Client: The target is a lipocalin-like domain-containing protein from Chitinophaga.

Target sequence: MKKLLFSAAVAALFFTACKKDDDNSNKGSFTVNGKTYVTNYGYESIDASEGNGWGDIAFFSDNLTTLNSETYTGTVHYVDLGIDTLIDGATYTYLSSGDASYDKTKNFYYAEVEANMKLVNGSWVSSADEVELYSPNSGTVTVKKSGSDYTVSYNLKYDDNVTVTGSYSGTLSKE

Starting binder: MEKDFKENRKGFRIFLFLAKIFSEKLESFKKLYNKGEVSEEEVEEFMERYKNMMEFFEKFFKK

Co-folded model of the target and the binder:
């Protein structure tokens, strides 16, 4: 009896995980404070004609159309990385875009991390379990490209030794 | 001008989402400030926390 119930529960969990992987070729997540948050929706907003400090890439827990809805009620997780280029094989280190040494081929200038952010009818609501990280002390962003697919890995360090590690693999929708 | 506006709309959905959230958090902070419930140190911490978003707004609205 107990073995049969345990096996059915394990099978249900395994089936759900496999189905998610099969239904969405874009996969991403980050870990902060020992918890992992899924961010399978990737976006890019980089225009080579703009100056430094205008480009970014972002990974969201849901698509932006849904998240921008005036009726959306739910929990949101995301990472937004201020970065002005996406060079295959590059590793970027953190440096302010106003720093004289800033080089868009070697540096990223911004990293915002949000977990457990609550929206009610499209509006932010304060919550005690929300994680908000805006100003990293250091970090790396690594970019690989294969056709139209990207693999982006990031490791970020914030105040109080809070570390965020994450990745995204898939396409980046132009936004 | 309309031509440029349409071209400048690409990439705005990330910005618009983040700007909305920042605006709502800013409004929430202002209510606490107006009630006298925040110190000058807490104002400095808020400004530092959102420094990059505020810099982005300043660049976006400069001529």
């Amino acid at each position: 009896m107990k073995k049969l119930l345990f096996s059915a529960a394990v099978a249900a969990l395994f089936f759900t995980a496999c189905k998610k992987d099969d239904d969405n070729s874009n996969k991403g997540s980050f870990t902060v404070n020992g918890k992992t948050y899924v961010t399978n929706y990737g976006y890019e907003s980089i225009d080579a004609s703009e100056g430094n400090g205008w480009g970014d890439i972002a990974f969201f827990s849901d698509n932006l159309t849904t998240l921008n809805s005036e009726t959306y009620t739910g929990t949101v997780h995301y990472v937004d990385l201020g970065i002005d280029t996406l060079i295959d094989g590059a590793t970027y280190t953190y440096l302010s875009s106003g720093d004289a040494s800033y080089d868009k081929t070697k540096n990223f200038y911004y990293a915002e991390v949000e977990a457990n952010m609550k929206l009610v009818n499209g509006s932010w609501v304060s919550s005690a379990d929300e994680v908000e990280l805006y100003s990293p002390n250091s970090g790396t962003v690594t970019v690989k490209k294969s056709g139209s697919d990207y693999t982006v890995s990031y490791n970020l360090k914030y105040d109080d030794n809070v570390t965020v590690t994450g990745s995204y693999s898939g396409t980046l929708s132009k936004e | 001008m309309e031509k440029d506006f349409k071209e400048n709309r690409k990439g705005f959905r990330i910005f618009l989402f983040l700007a909305k959230i920042f605006s709502e958090k800013l409004e929430s902070f202002k209510k606490l400030y107006n009630k006298g419930e925040v110190s000058e140190e807490e104002v400095e911490e808020f400004m530092e926390r959102y420094k990059n978003m505020m810099e982005f707004f300043e660049k976006f609205f400069k001529k």

Consultant: Every structure and outcome here is a computed prediction, with no laboratory measurement behind it.

Client: What happens to binding if we go with F17Y, K20Q and N52R?

Consultant: Predicted binding gets much weaker, with no reliable pose. In the parent, our best design so far and here the starting binder, F17 nestles among target residues including F60, L67 and M117, where a hydroxyl may fit poorly. But K20's hydrogen bond to target G122 and N52's packing on target Y110 are also at stake.

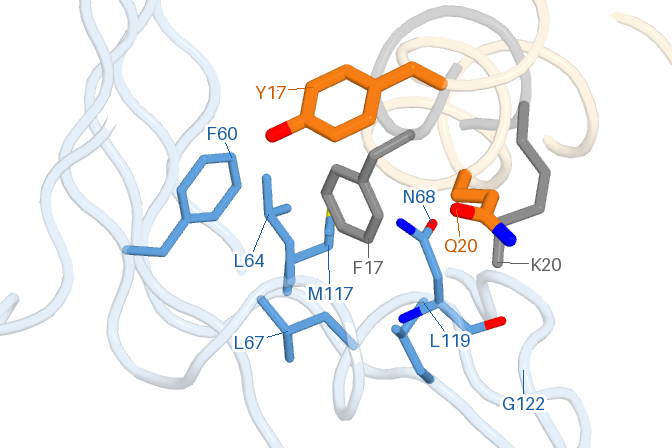
F17Y and K20Q overlaid on the parent's pose near target F60, M117 and G122, with old side chains gray, new ones orange and target residues blue. Dashes in these pictures mark polar contacts in a single prediction; a bond that most other predictions lack is treated as absent in the text.

Client: Is the F12I, K25E, F60L variant a gain or a loss?

Consultant: Seemingly a large loss, with no dependable pose predicted. Binder K25 forms salt bridges with target E114, E130 and E132, so glutamate there probably meets repulsion, although the other replacements may contribute.

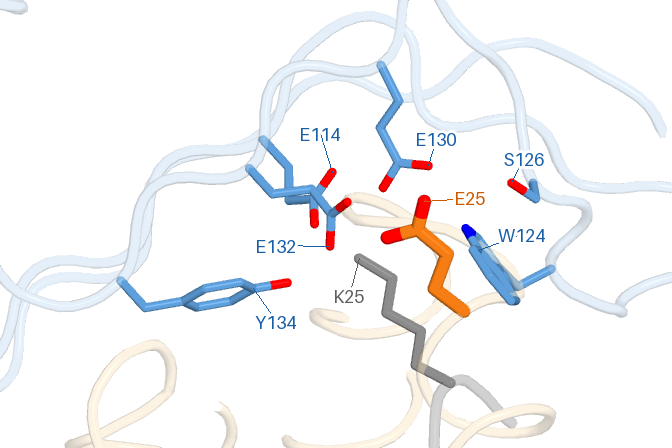
K25E overlaid on the parent's pose beside target E114, E130 and E132.

Client: Would F15I, N52D and F56I be a gain or a loss?

Consultant: A predicted gain, making this the new parent. Binder D52 keeps the packing on target Y110, adding contact with S135 and a hydrogen bond to Y94. Binder position 56 moves from target W54 to Y109 and Y110, while position 15 still makes no steady contact. A better fit against these tyrosines may explain it.

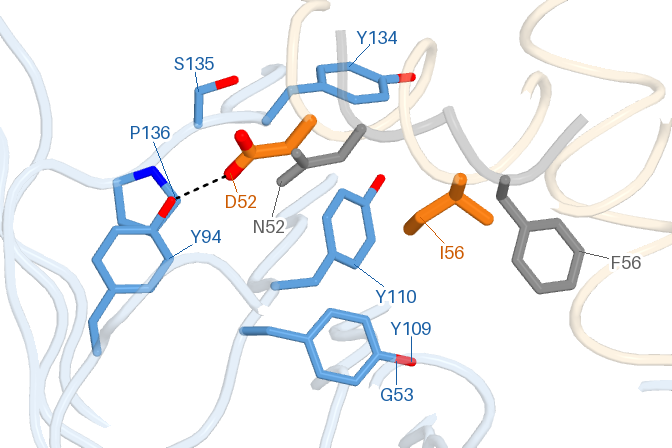
N52D and F56I with target Y94, Y109, Y110 and S135.

Client: Is the F12N, S28F, Y50R variant predicted to bind more strongly?

Consultant: Yes, it appears to, and it becomes the parent. Where binder F12 only grazed the target, N12 hydrogen-bonds to S45 and D56. Binder F28 extends the packing from target W124 to S126. Binder R50 replaces tyrosine's hydrogen bond to target E132 with a salt bridge, though binder R49 loses its own. Any of the three could account for the gain.

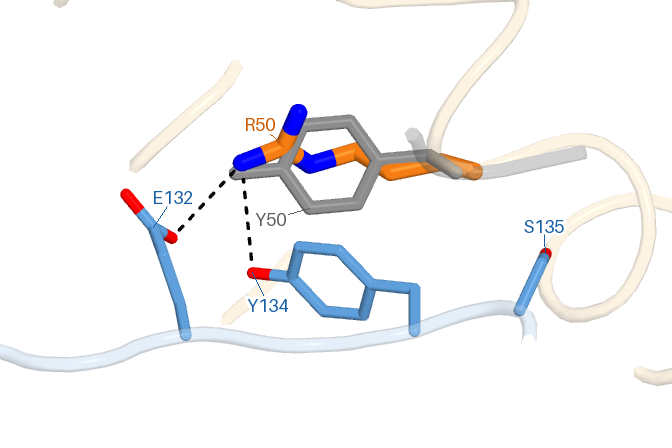
Y50R beside target E132 and Y134.

Client: Should the I14Y, F17E, K20L, E45I variant be considered a downgrade?

Consultant: Yes, a steep predicted downgrade, without a trustworthy pose. Binder I14 and F17 both lie against target F60 in a largely hydrophobic patch, so extra bulk and a buried charge are plausible culprits. Leucine also cannot make binder K20's side-chain hydrogen bond.

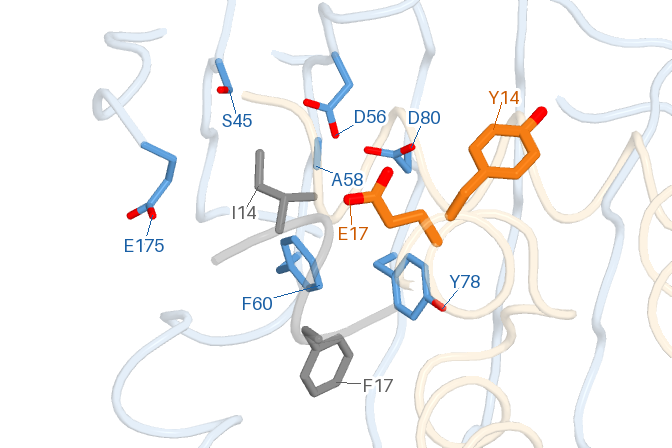
I14Y and F17E overlaid on the parent's pose near target A58, F60 and Y78.

Client: What is your verdict on G11D, R49K, M53L and F60K: help, hindrance or neither?

Consultant: A help, as modelled, and all four carry forward. Binder K60 still lies against target W54 and adds a hydrogen bond to its backbone, which suits lysine's greasy stem and polar tip. Binder L53 keeps methionine's packing on target Y110 and Y134, and D11 stays peripheral. Other hydrogen bonds disappear, including those from binder position 49, so the contacts only partly explain the gain.

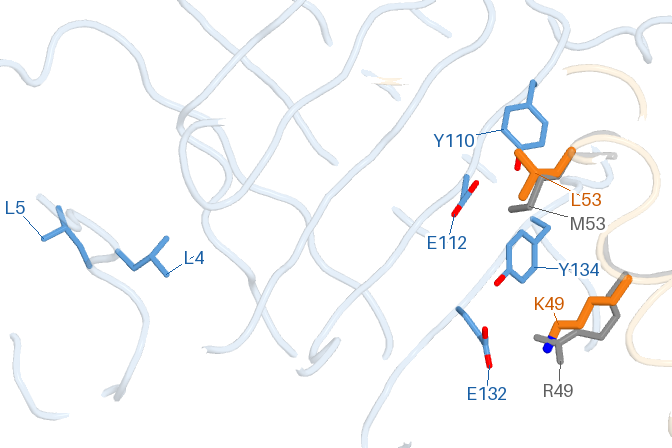
M53L and R49K near target Y110, E132 and Y134.

Client: What happens with I15E, L53F and K60E?

Consultant: Binding is expected to weaken sharply. Binder E60 loses the hydrogen bond to target W54 and hardly reaches it, while F53 keeps target Y110 but loses Y134. Both new glutamates also lie near target D56, where repulsion is possible.

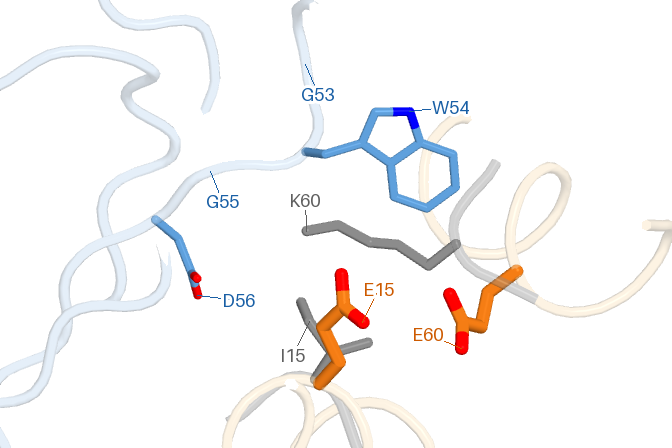
K60E and I15E near target W54 and D56.

Client: Is the F5L, K35S, E42D variant a gain or a loss?

Consultant: Seemingly a wash in the prediction, so the parent stays. None of these binder positions touches the target steadily, before or after.

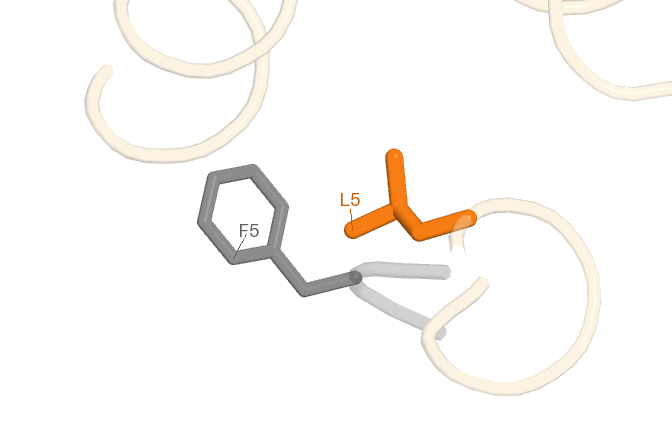
F5L with the parent overlaid on the new pose and no target residue close enough to draw.

Client: Would R9Y, R13S, E55K and K59Q be a gain or a loss?

Consultant: A computed loss. Binder S13 still hydrogen-bonds to target E175 but gives up arginine's salt bridge there and its hydrogen bond to T65. Binder Q59 drops lysine's hydrogen bond to the backbone of target N52. Binder positions 9 and 55 make no lasting contact, so losing those long, basic side chains at the interface seems the likelier cause.

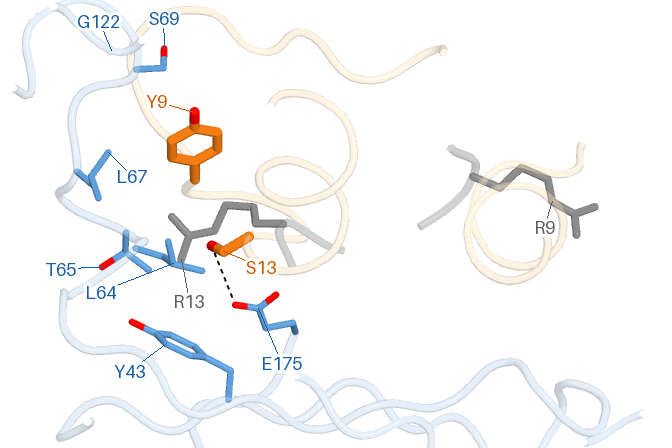
R13S and R9Y with target L64, T65 and E175.

Client: Is the N8K, K10V, K30L variant predicted to bind more strongly?

Consultant: No, it appears comparable, and is not kept. These binder loop and first-helix positions stay off the interface with either set of side chains.

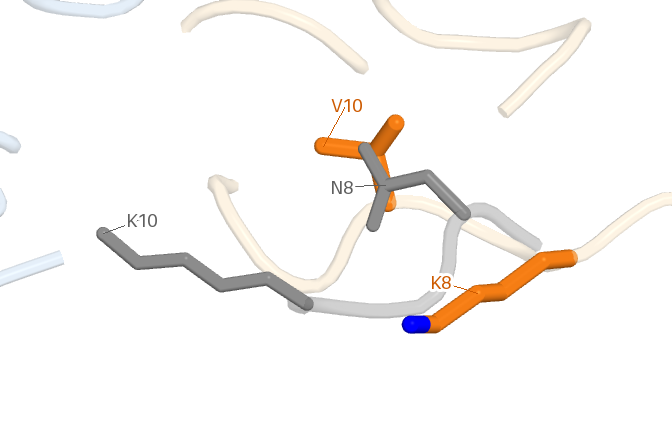
K10V and N8K with the parent overlaid on the new pose and no target residue within drawing range.

Client: Is the E7K, R9K, Y33K variant a downgrade?

Consultant: No, essentially a lateral move by prediction, leaving the parent in place. Binder K9 just brushes target E50, and the other two remain out of contact. Added positive charge alone seems to achieve little.

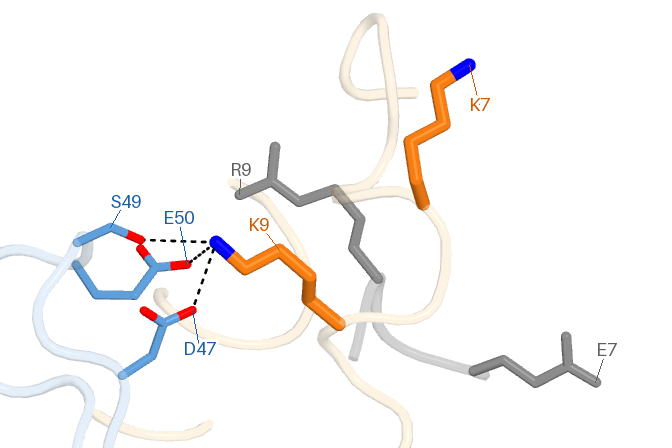
R9K and E7K near target D47, S49 and E50.

Client: Are K10S, R50A and K60E a help or a hindrance?

Consultant: A predicted hindrance. Alanine cannot reproduce binder R50's salt bridge to target E132 or its hydrogen bond to Y134. Binder E60 rests on target W54 but again lacks the backbone hydrogen bond, since a carboxylate cannot donate one. Either loss could matter; binder position 10 makes no steady contact.

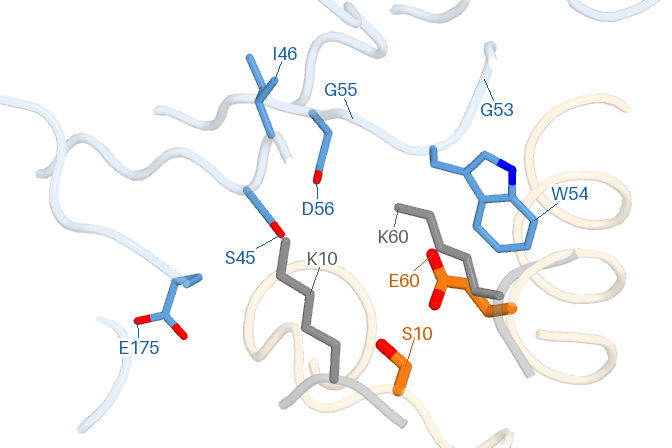
K60E and K10S with target W54, D56 and E175.

Client: What happens if we go with N12V, I14P and K25R?

Consultant: Modelled binding gets weaker. Binder V12 trades hydrogen bonds to target S45 and D56 for packing on L64 and S69. Binder P14 loses target D56 and A58, and neighboring binder R13 loses its bond to target T65, suggesting this segment shifts. Binder R25 preserves lysine's salt bridges, so it looks less responsible.

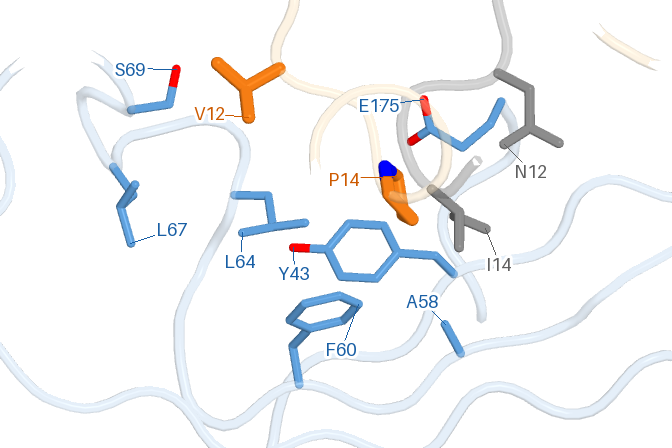
I14P and N12V near target A58, F60, L64 and S69.

Client: Is the Y33K, E42D, M47L variant a gain or a loss?

Consultant: Seemingly neither, as computed, so we keep the parent. Old and new side chains alike make no persistent contact with the target.

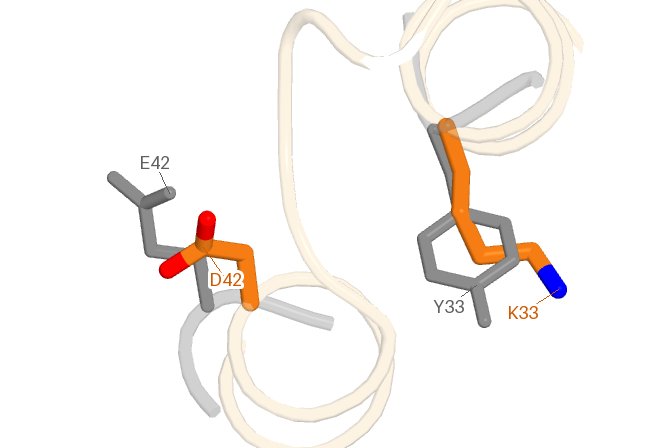
Y33K and E42D, with no target residue near enough to show.

Client: Would L18F, R50E and K60Y be a gain or a loss?

Consultant: A large predicted loss, with no credible pose. Binder E50 would face target E132 with like charge, F18 may crowd leucine's place against target Y78 and D80, and Y60 removes the lysine that bonds to target W54. Their effects cannot be separated.

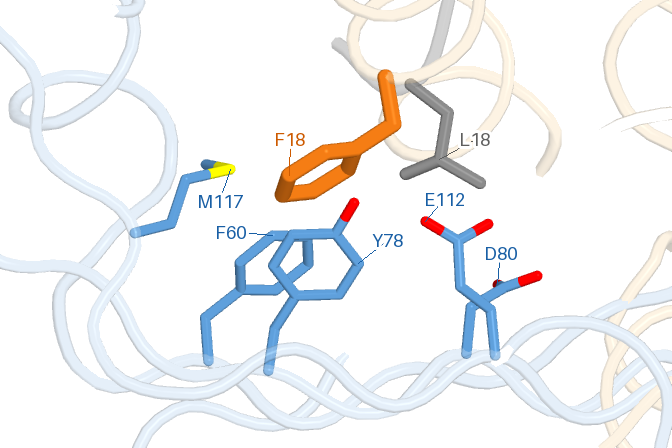
L18F overlaid on the parent's pose beside target Y78 and D80.

Client: Is the L18Q, R50T, D52V, I56K variant predicted to bind more strongly?

Consultant: No, it appears weaker. Target D80 gains a hydrogen bond from binder Q18 and a salt bridge from binder K56. However, binder T50 loses target E132 and Y134, V52 loses the bond to target S135, and K56 leaves target Y109. The new polar contacts apparently do not compensate.

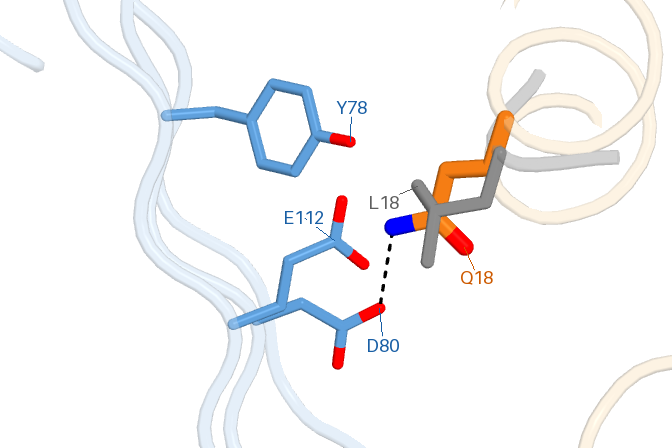
L18Q with target Y78, D80 and E112.

Client: Is the N12G, I14L, I21T, R50T variant a downgrade?

Consultant: Yes, a predicted downgrade. Binder G12 loses asparagine's hydrogen bonds, and L14 exchanges target Y43 and D56 for L64. Binder T21 still meets target M117, while T50 touches target Y134 without bonding to E132. Every variant that removes binder R50 fares worse, which suggests it matters, though it never changes alone.

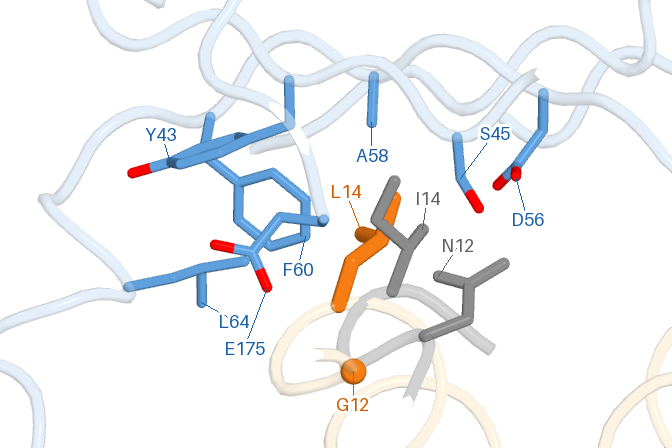
I14L and N12G near target Y43, S45, D56 and L64.

Client: Which design is best overall?

Consultant: The parent carrying G11D, F12N, F15I, S28F, R49K, Y50R, N52D, M53L, F56I and F60K. It is predicted to bind far better than the start, with a confidently modelled interface.

Final binder: MEKDFKENRKDNRIILFLAKIFSEKLEFFKKLYNKGEVSEEEVEEFMEKRKDLMEIFEKKFKK

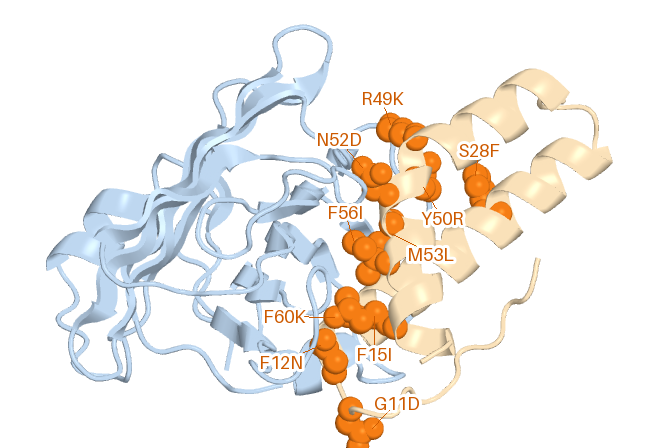
The whole final complex, with the target pale blue, the binder pale orange and side chains that differ from the start as orange spheres.

Client: What does this target want from a binder?

Consultant: The predictions favor a hydrophobic first-helix face: binder I14, F17, L18 and I21 against target F60, Y78 and M117, with F28 on target W124. They favor basic side chains facing particular acids: binder R13 at target E175, and K25 and R50 at the cluster around target E132.

In the loop, they favor a small hydrogen-bonding residue, binder N12, for target S45 and D56. On the second helix, they favor binder D52 and the aliphatic L53 and I56 against target Y110, with K59 and K60 bonding to the backbone around target W54.

They disfavor acids at binder positions 25, 50 and 60, short side chains at 13 and 50, and polarity or extra bulk at 14, 17 and 18. Because the replacements come in groups, each preference remains an inference.